# Designing a minibinder for a helix-turn-helix protein

The target was a helix-turn-helix domain-containing protein from Burkholderiales.

Target sequence: MTPQEALQKVVSIVGSQSRLAREIGGGVRQAHVHYWLTQAPVVPAEHCPSIERIVNHEVLCEELNPRVDWSVLRRQRAPCRP

Starting binder sequence: GLSEKQKEKLVDKIVENTRKAFPETSEEAARKNAEEMVEEFAEEGGKEAIYELAKEFGDFFKELAEIIEND

Structure prediction before any mutation:
């Protein structure tokens, strides 16, 4: 699933691009969401956690922006020391 | 301000852009979304809102700005 397809799934869950922009906040507009859906290579990393939270983890940061290593944030556990 | 003619042209272009990126999107769904976006532009100063997006992102939003200037 491409980042654009992942974000389209988010929009479908939320109901609209406009509503998603409102839920993200921080000056995000419907036009920004449209740009991410149609032109951007990935969803901007700073917005991925909020989007995942908005959709109750139905779409993941890894799906929205695979260029970032999200695994550190997800584990929150001490790795086995070598 | 956006005129009704400008709004209609903007909606048509946004629908075209959406369906190019997501060919399986219905015309109705794409148009509803485009109309909401144009309404937001109108609320935020009309062509100035579009010019700011064109400056920030370029590409598609420059096409929208061109529609307004060629009205």
């Amino acid at each position: 699933m491409t980042p654009q397809e992942a974000l389209q799934k988010v929009v479908s869950i939320v109901g609209s691009q406009s509503r998603l922009a409102r839920e993200i906040g921080g000056g995000v507009r419907q036009a920004h969401v449209h740009y991410w859906l149609t032109q951007a290579p990935v969803v901007p990393a700073e917005h991925c956690p909020s989007i995942e939270r908005i959709v109750n983890h139905e779409v993941l940061c890894e799906e929205l922006n695979p260029r970032v290593d999200w695994s550190v944030l997800r584990r929150q556990r001490a790795p086995c020391r070598p | 301000g956006l005129s009704e003619k400008q709004k209609e042209k903007l909606v048509d272009k946004i629908v075209e852009n959406t369906r190019k990126a997501f060919p399986e999107t219905s015309e109705e769904a794409a148009r509803k979304n485009a109309e909401e976006m144009v309404e937001e532009f109108a609320e935020e100063g009309g062509k100035e809102a579009i010019y700011e997006l064109a400056k920030e992102f370029g590409d598609f939003f420059k096409e929208l700005a061109e529609i307004i200037e060629n009205d």

All structures were modeled, and every verdict on binding was a prediction drawn from them rather than a measurement.

## Around target R29 and Y35

The first variant combined E44->L in binder helix 2 with F57->M in helix 3. E44 had formed a salt bridge with target R29, and F57 had rested against target H32 and Y35. Calculations indicated that the pair was roughly neutral toward complex formation, so the starting design remained the template, the best design so far and the basis for the next variant. L44 still lay against target R29 without the charge pairing, M57 kept the same neighbors, and binder E36 gained a hydrogen bond to target S18. The retained packing and new bond may have offset the lost salt bridge.

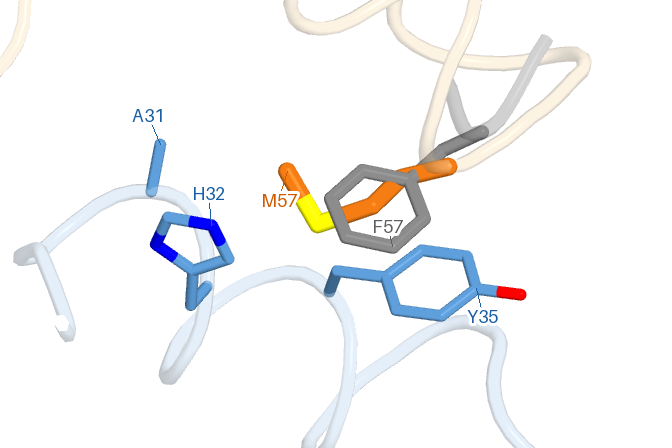
F57->M beside target A31, H32 and Y35, with the old side chain in gray, the new one in orange and target residues in blue. Only one of the repeated predictions is pictured each time, with dashes for its possible hydrogen bonds; some don't hold up in repeat predictions, and the text doesn't count them.

The next variant carried D59->G, in a loop, and F61->Y, in helix 4. D59 had only grazed target Y35 and Q39, while F61 had packed against target A31 and Y35. With these mutations the complex was predicted to form more readily, and the variant became the template. Y61 preserved the packing and added a hydrogen bond to the backbone of target A31, while binder F60 gained a backbone hydrogen bond to target Q39. The tyrosine hydroxyl probably anchored the ring, and glycine may have let the loop settle, although their contributions could not be separated.

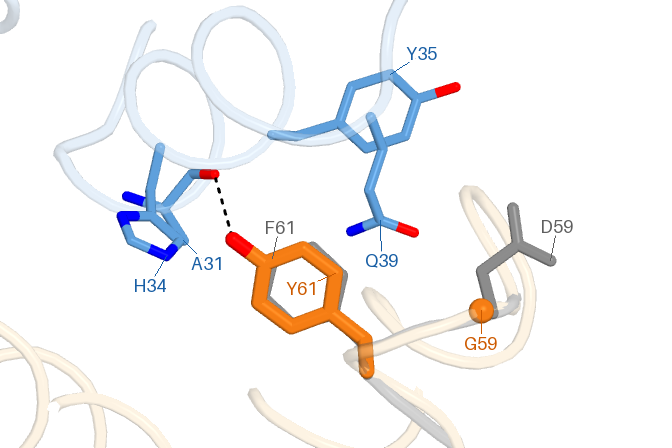
F61->Y and D59->G with target A31, H34, Y35 and Q39.

E44->D shortened the acid paired with target R29, and K62->S replaced a helix 4 residue that had no persistent target contact. The combination was computed to be affinity-enhancing, and both mutations were carried forward. D44 kept the salt bridge, S62 made no lasting contact, and binder Y61 gained a hydrogen bond to the backbone of target Y35. The shorter acid may have held its partner at less cost in side-chain freedom, though an indirect effect of S62 was also possible.

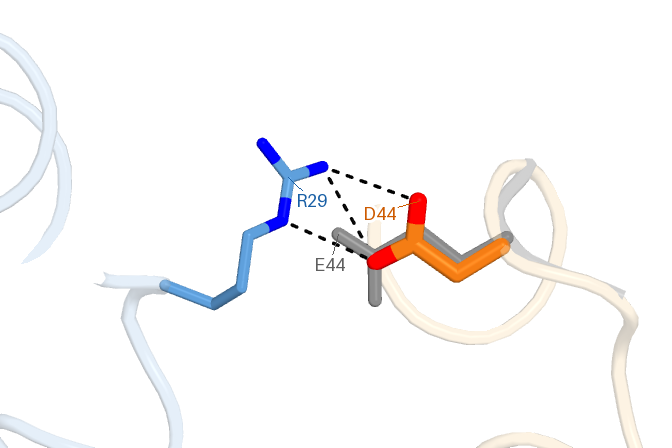
E44->D beside target R29.

## Along the target helix from Q30 to Q39

F22->L and F57->V each exchanged a ring for a smaller aliphatic group. F22, in the loop after helix 1, had contacted target Q8 and L37, and F57 had covered target H32 and Y35. Of the two designs, the better predicted binder was the template. L22 reached only target L37 and V57 only target Y35, while binder E40 lost its hydrogen bond to the backbone of target Q30. The reduced coverage probably outweighed gains elsewhere, including a hydrogen bond from binder E56 to target H32.

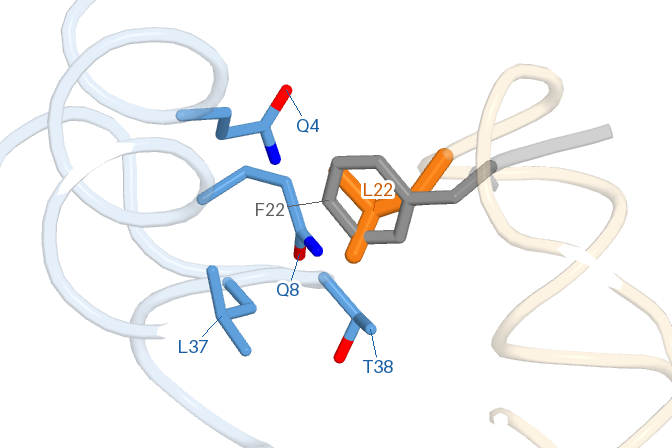
F22->L with target Q4, Q8, L37 and T38.

N33->R and D44->S both altered helix 2. N33 had hydrogen-bonded to target Q17 and Q30, and D44 had paired with target R29. In the model, the mutations seemed to diminish affinity, and they were set aside. R33 retained only a backbone hydrogen bond to target Q30, and S44 replaced the salt bridge with a hydrogen bond. Arginine was probably too long to bridge the two glutamines as the compact asparagine had.

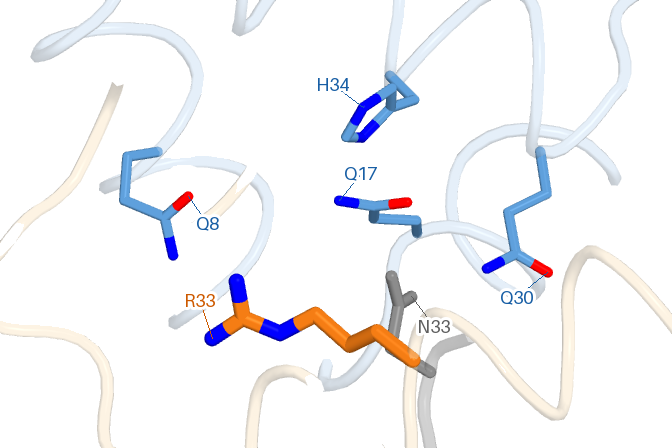
N33->R with target Q8, Q17, Q30 and H34.

Another variant joined E43->A with F60->Y. E43, in helix 2, had brushed target R29; F60, in helix 4, had leaned on target H34 and made a backbone hydrogen bond to target Q39. Calculations indicated that the pair strongly disfavored complex formation, and the template was kept. Y60 hydrogen-bonded to target H34 but lost the backbone bond, and binder N17 lost its own bond to that histidine. The new hydroxyl may have displaced an existing partner instead of adding to the interface.

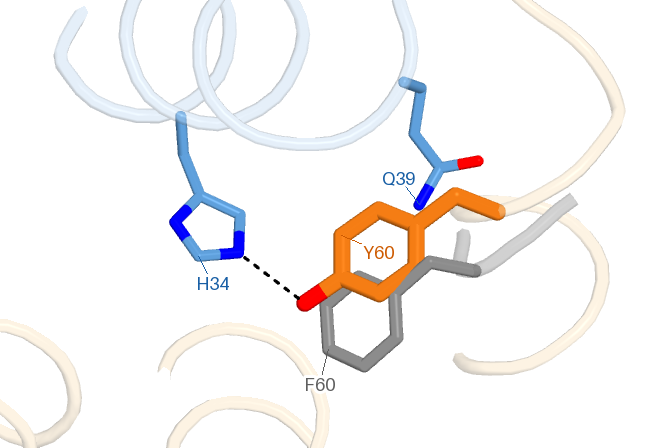
F60->Y beside target H34 and Q39.

In helix 3, L53->M changed a residue that had touched target A31, and F57->L replaced the ring lying on target H32 and Y35. After these mutations the complex was expected to form less readily, so neither was retained. M53 spread across target R29, A31 and H32, and L57 kept the ring's partners, but binder Y61 lost its bond to the backbone of target Y35. Leucine may have matched the two target rings less well than a flat phenyl group did.

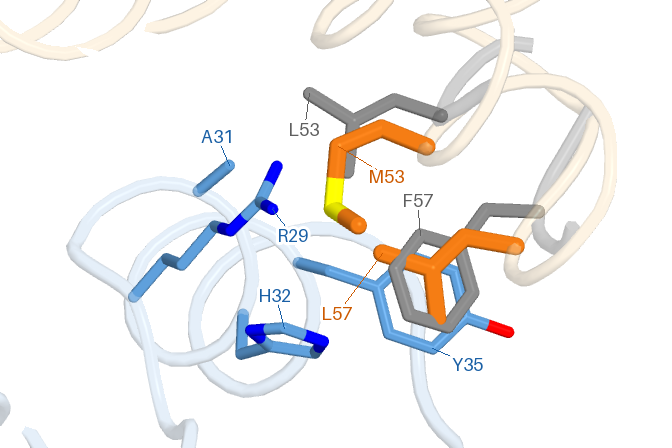
F57->L and L53->M with target R29, A31, H32 and Y35.

## Near target Q17 and L37

N33->Y was paired with F41->G in helix 2. N33 had linked target Q17 and Q30, while F41 had sat against target A31. This change was predicted to be sharply affinity-reducing, and the template stood. The binder could not be placed reliably on the target, so no new contacts could be assigned. Tyrosine might have crowded the glutamines, and glycine might have left a gap and destabilized the helix, but both explanations remained conjecture.

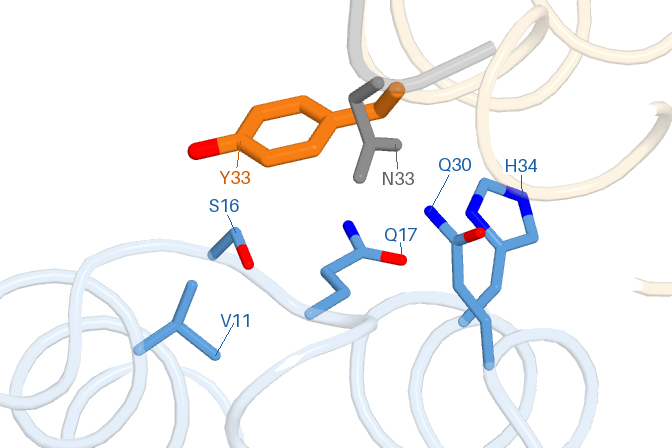
N33->Y with target V11, S16, Q17, Q30 and H34.

N33->D exchanged the amide bonded to target Q17 and Q30 for an acid of similar size, while F57->I replaced the ring against target H32 and Y35. Between variant and template, the model favored the template as the binder. D33 kept only the backbone bond to target Q30. I57 held both neighbors, but binder Y61 lost its packing and hydrogen bond with target Y35. Aspartate lacks asparagine's hydrogen-bond donor, suggesting that size alone was insufficient at position 33, although I57 may have shared responsibility.

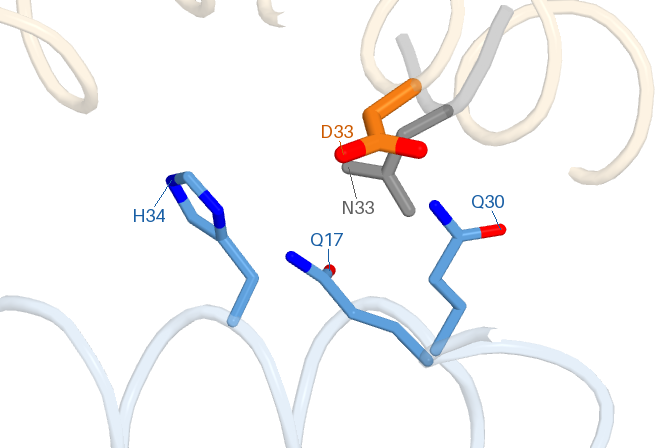
N33->D with target Q17, Q30 and H34.

I14->H altered a helix 1 residue with no stable target contact, and F22->R altered the loop residue resting on target Q8 and L37. Together they seemed to diminish predicted affinity greatly, and both were discarded. H14 reached target H34, and R22 packed against target L37 and bonded to its backbone. However, binder N33 lost its side-chain hydrogen bonds, and binder M37 lost contact with target H34. A polar ring in place of isoleucine may have disturbed the binder's own packing and shifted helix 2.

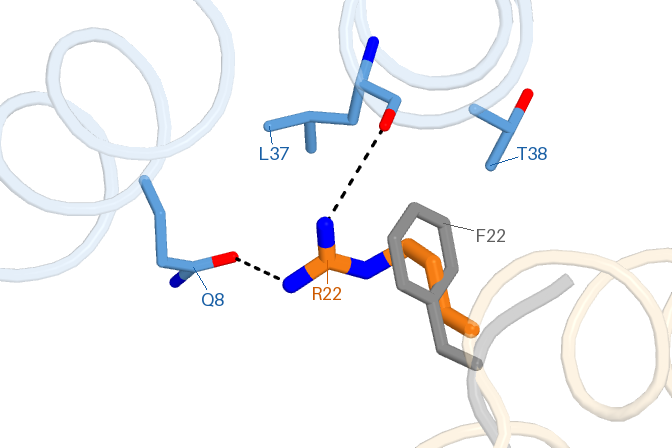
F22->R with target Q8, L37 and T38, the old binder being superimposed on the new pose.

## Target R29, A31 and Q39

A21->S, in helix 1, accompanied Y61->H. A21 had just reached target T38, whereas Y61 had packed against target A31 and Y35 and bonded to both backbones. By calculation, the mutations disfavored complex formation, leaving the template unchanged. S21 settled against target T38. H61 stayed on target Y35 and bonded to target Q39, but gave up both backbone bonds, and binder E40 lost a salt bridge with target R29. Histidine was probably too short to stand in for tyrosine.

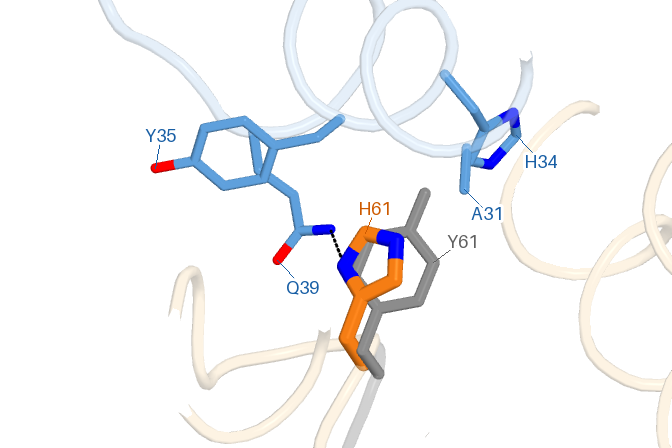
Y61->H with target A31, H34, Y35 and Q39.

E43->R and D44->H replaced two acids near target R29, the first in glancing contact and the second in a salt bridge. The complex was predicted to form about as readily as before, and the template was retained. R43 had no regular partner, H44 lay against target R29, and binder E40 also lost its salt bridge. The contacts did not readily explain this tolerance, though histidine packing against arginine may have compensated.

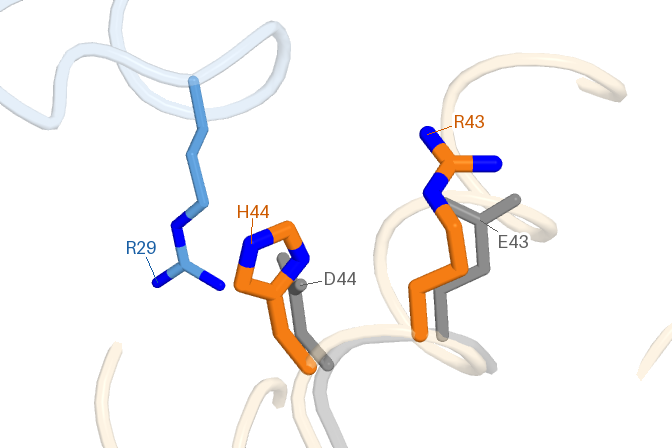
D44->H and E43->R beside target R29.

D12->A changed a helix 1 residue without a lasting target contact. Its companion, F60->L, changed the residue that had packed against target H34 and made a backbone bond to target Q39. The variant was modeled as an affinity-enhancing change and became the template. A12 remained out of contact, and L60 kept the backbone bond without the histidine packing, while binder Y61 lost its bond to target Y35. These contacts did not account for the gain; alanine and leucine may have helped by favoring helical structure.

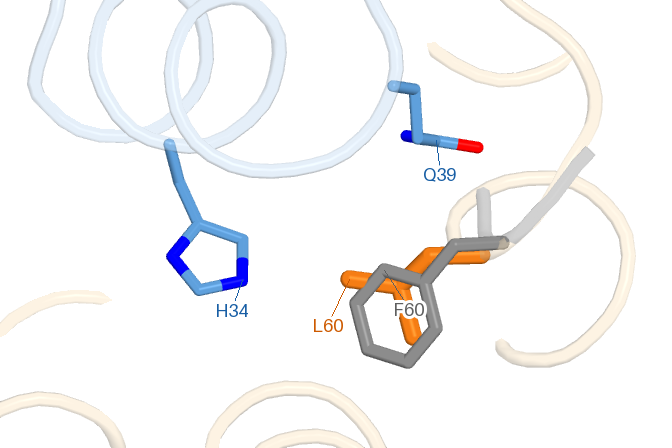
F60->L beside target H34 and Q39.

F22->H replaced the ring touching target Q8 and L37, and Y61->F removed the hydroxyl bonded to the backbone of target A31. Of the two designs, the template was expected to bind better, and it was kept. H22 traded its packing for a bond to the backbone of target L37. F61 still packed against target A31 and Y35, but without the hydrogen bond. This supported a role for the hydroxyl, although the mutation at position 22 prevented a clean test.

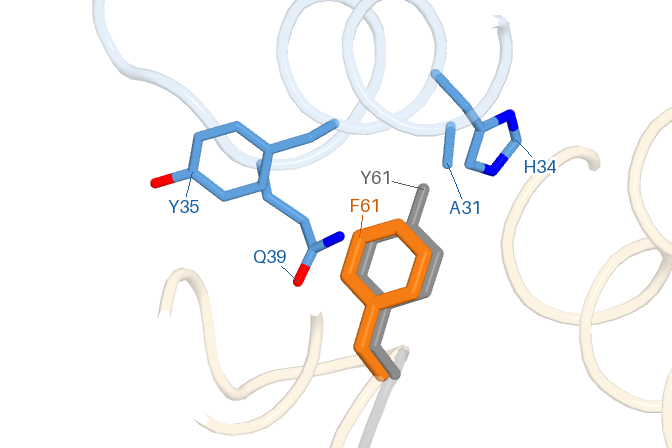
Y61->F with target A31, H34, Y35 and Q39.

## The rings of target H32, H34 and Y35

D44->N neutralized the partner of target R29, and F57->K put a charge where a ring had met target H32 and Y35. The pair appeared to lower computed affinity and was not adopted. N44 scarcely reached the arginine, K57 touched only target Y35, and binder E40 and L53 lost their salt bridge and packing, respectively. Lysine probably covered the aromatic patch poorly. The lost charge pairing was a less certain cause, since the H44 variant had tolerated it.

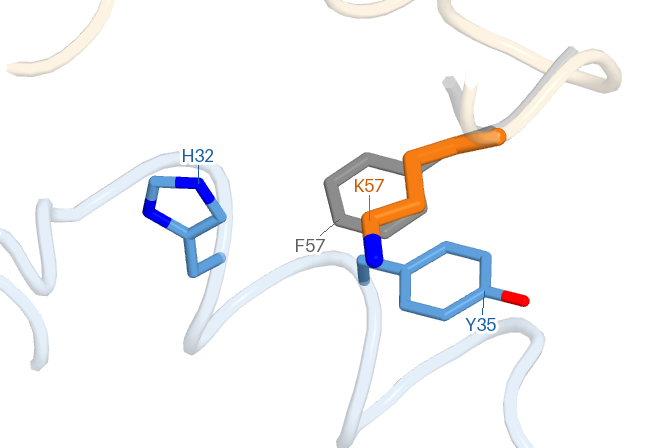
F57->K beside target H32 and Y35.

F22->T removed the ring from target Q8 and L37, while L53->F enlarged a residue adjoining target A31. Calculations indicated little net effect on complex formation, so the template stayed. T22 made no sustained contact, whereas F53 extended over target R29, A31 and H32. Packing gained at one site may have balanced packing lost at the other, so neither mutation was shown to be neutral alone.

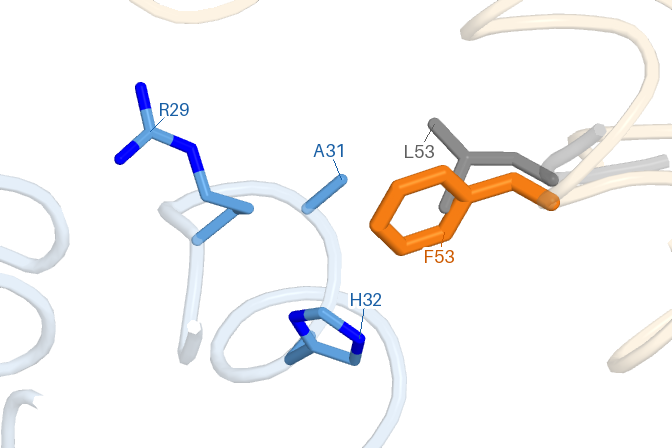
L53->F with target R29, A31 and H32.

N17->S shortened the helix 1 residue hydrogen-bonded to target H34, and L60->N changed the residue with a backbone bond to target Q39. With both mutations the complex was predicted to form far less readily, and neither was kept. S17 preserved its bond, but N60 merely rested against target Q39, and binder M37 lost its backbone bond to target Q30. As with Y60, a more polar residue at position 60 coincided with loss of the bond to target Q39, suggesting that this side chain influenced how helix 4 sat.

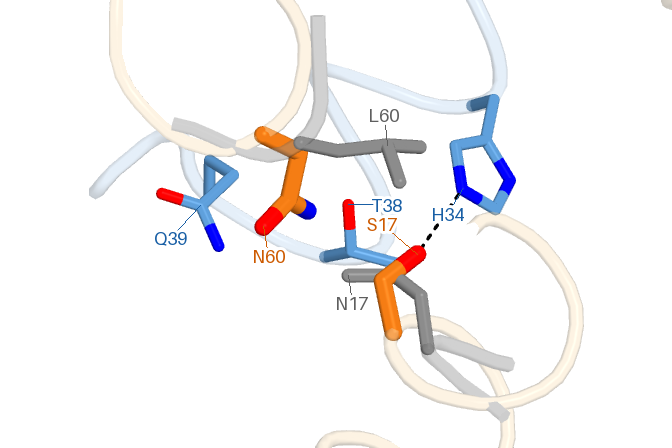
L60->N and N17->S with target H34, T38 and Q39.

E36->D shortened a helix 2 residue that had skimmed target S16, S18 and Q30, and F57->W enlarged the ring on target H32 and Y35. This change was predicted to be affinity-enhancing, and both mutations entered the template. D36 stayed peripheral, while W57 kept both ring contacts and added a backbone hydrogen bond to target Q39. Binder E40 and Y61 gained bonds to the backbones of target A31 and Y35, respectively, although binder L53 and Y61 no longer packed against that alanine. The broader indole probably reseated the interface, but its effect was not isolated from that of D36.

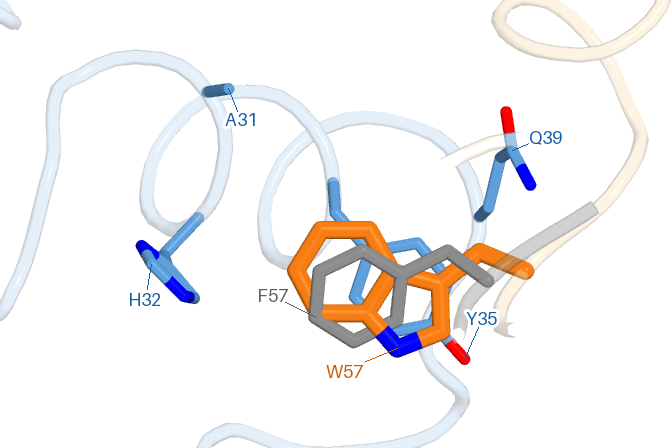
F57->W with target A31, H32, Y35 and Q39.

## The whole interface

The best design overall carried D12->A, E36->D, E44->D, F57->W, D59->G, F60->L, F61->Y and K62->S. It was predicted to bind far better than the starting design, and its interface was modeled with confidence.

Final binder sequence: GLSEKQKEKLVAKIVENTRKAFPETSEEAARKNAEDMVEEFAEDGGKEAIYELAKEWGGLYSELAEIIEND

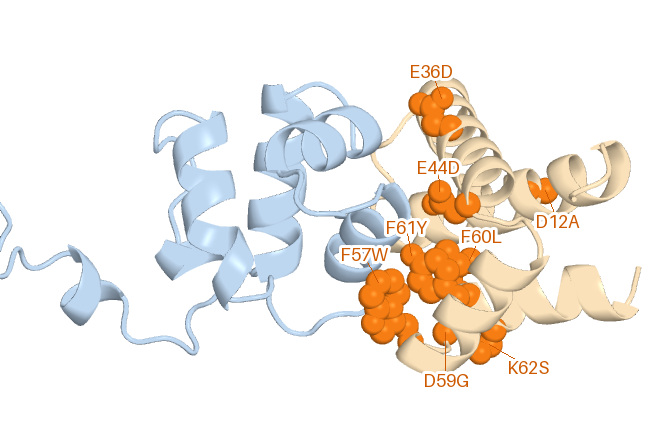
The final complex, with the target in pale blue, the binder in pale orange and side chains that differ from the start as orange spheres.

The predictions favored a binder that combined packing along the target helix from Q30 to Q39 with well-placed hydrogen bonds. On binder helix 2, this meant a small amide at position 33 for target Q17 and Q30, hydrophobic M37 and F41 around target A31, and acids at 40 and 44 beside target R29, though those salt bridges were not always needed. Binder N17 supplied a polar partner for target H34, and binder F22 a nonpolar ring for target Q8 and L37. Near target H32 and Y35, the models preferred a large aromatic at binder position 57 and tyrosine at 61, whose hydroxyl could reach the target backbone. At binder position 60 they favored a nonpolar residue that preserved the backbone bond to target Q39.

The predictions disfavored variants that replaced binder N33 or Y61, put branched aliphatic residues or lysine at 57, or introduced polar groups at 60. Losing the binder's F22 ring was tolerated only alongside added packing at 53. Because the mutations came in pairs, these preferences were best supported where several variants agreed.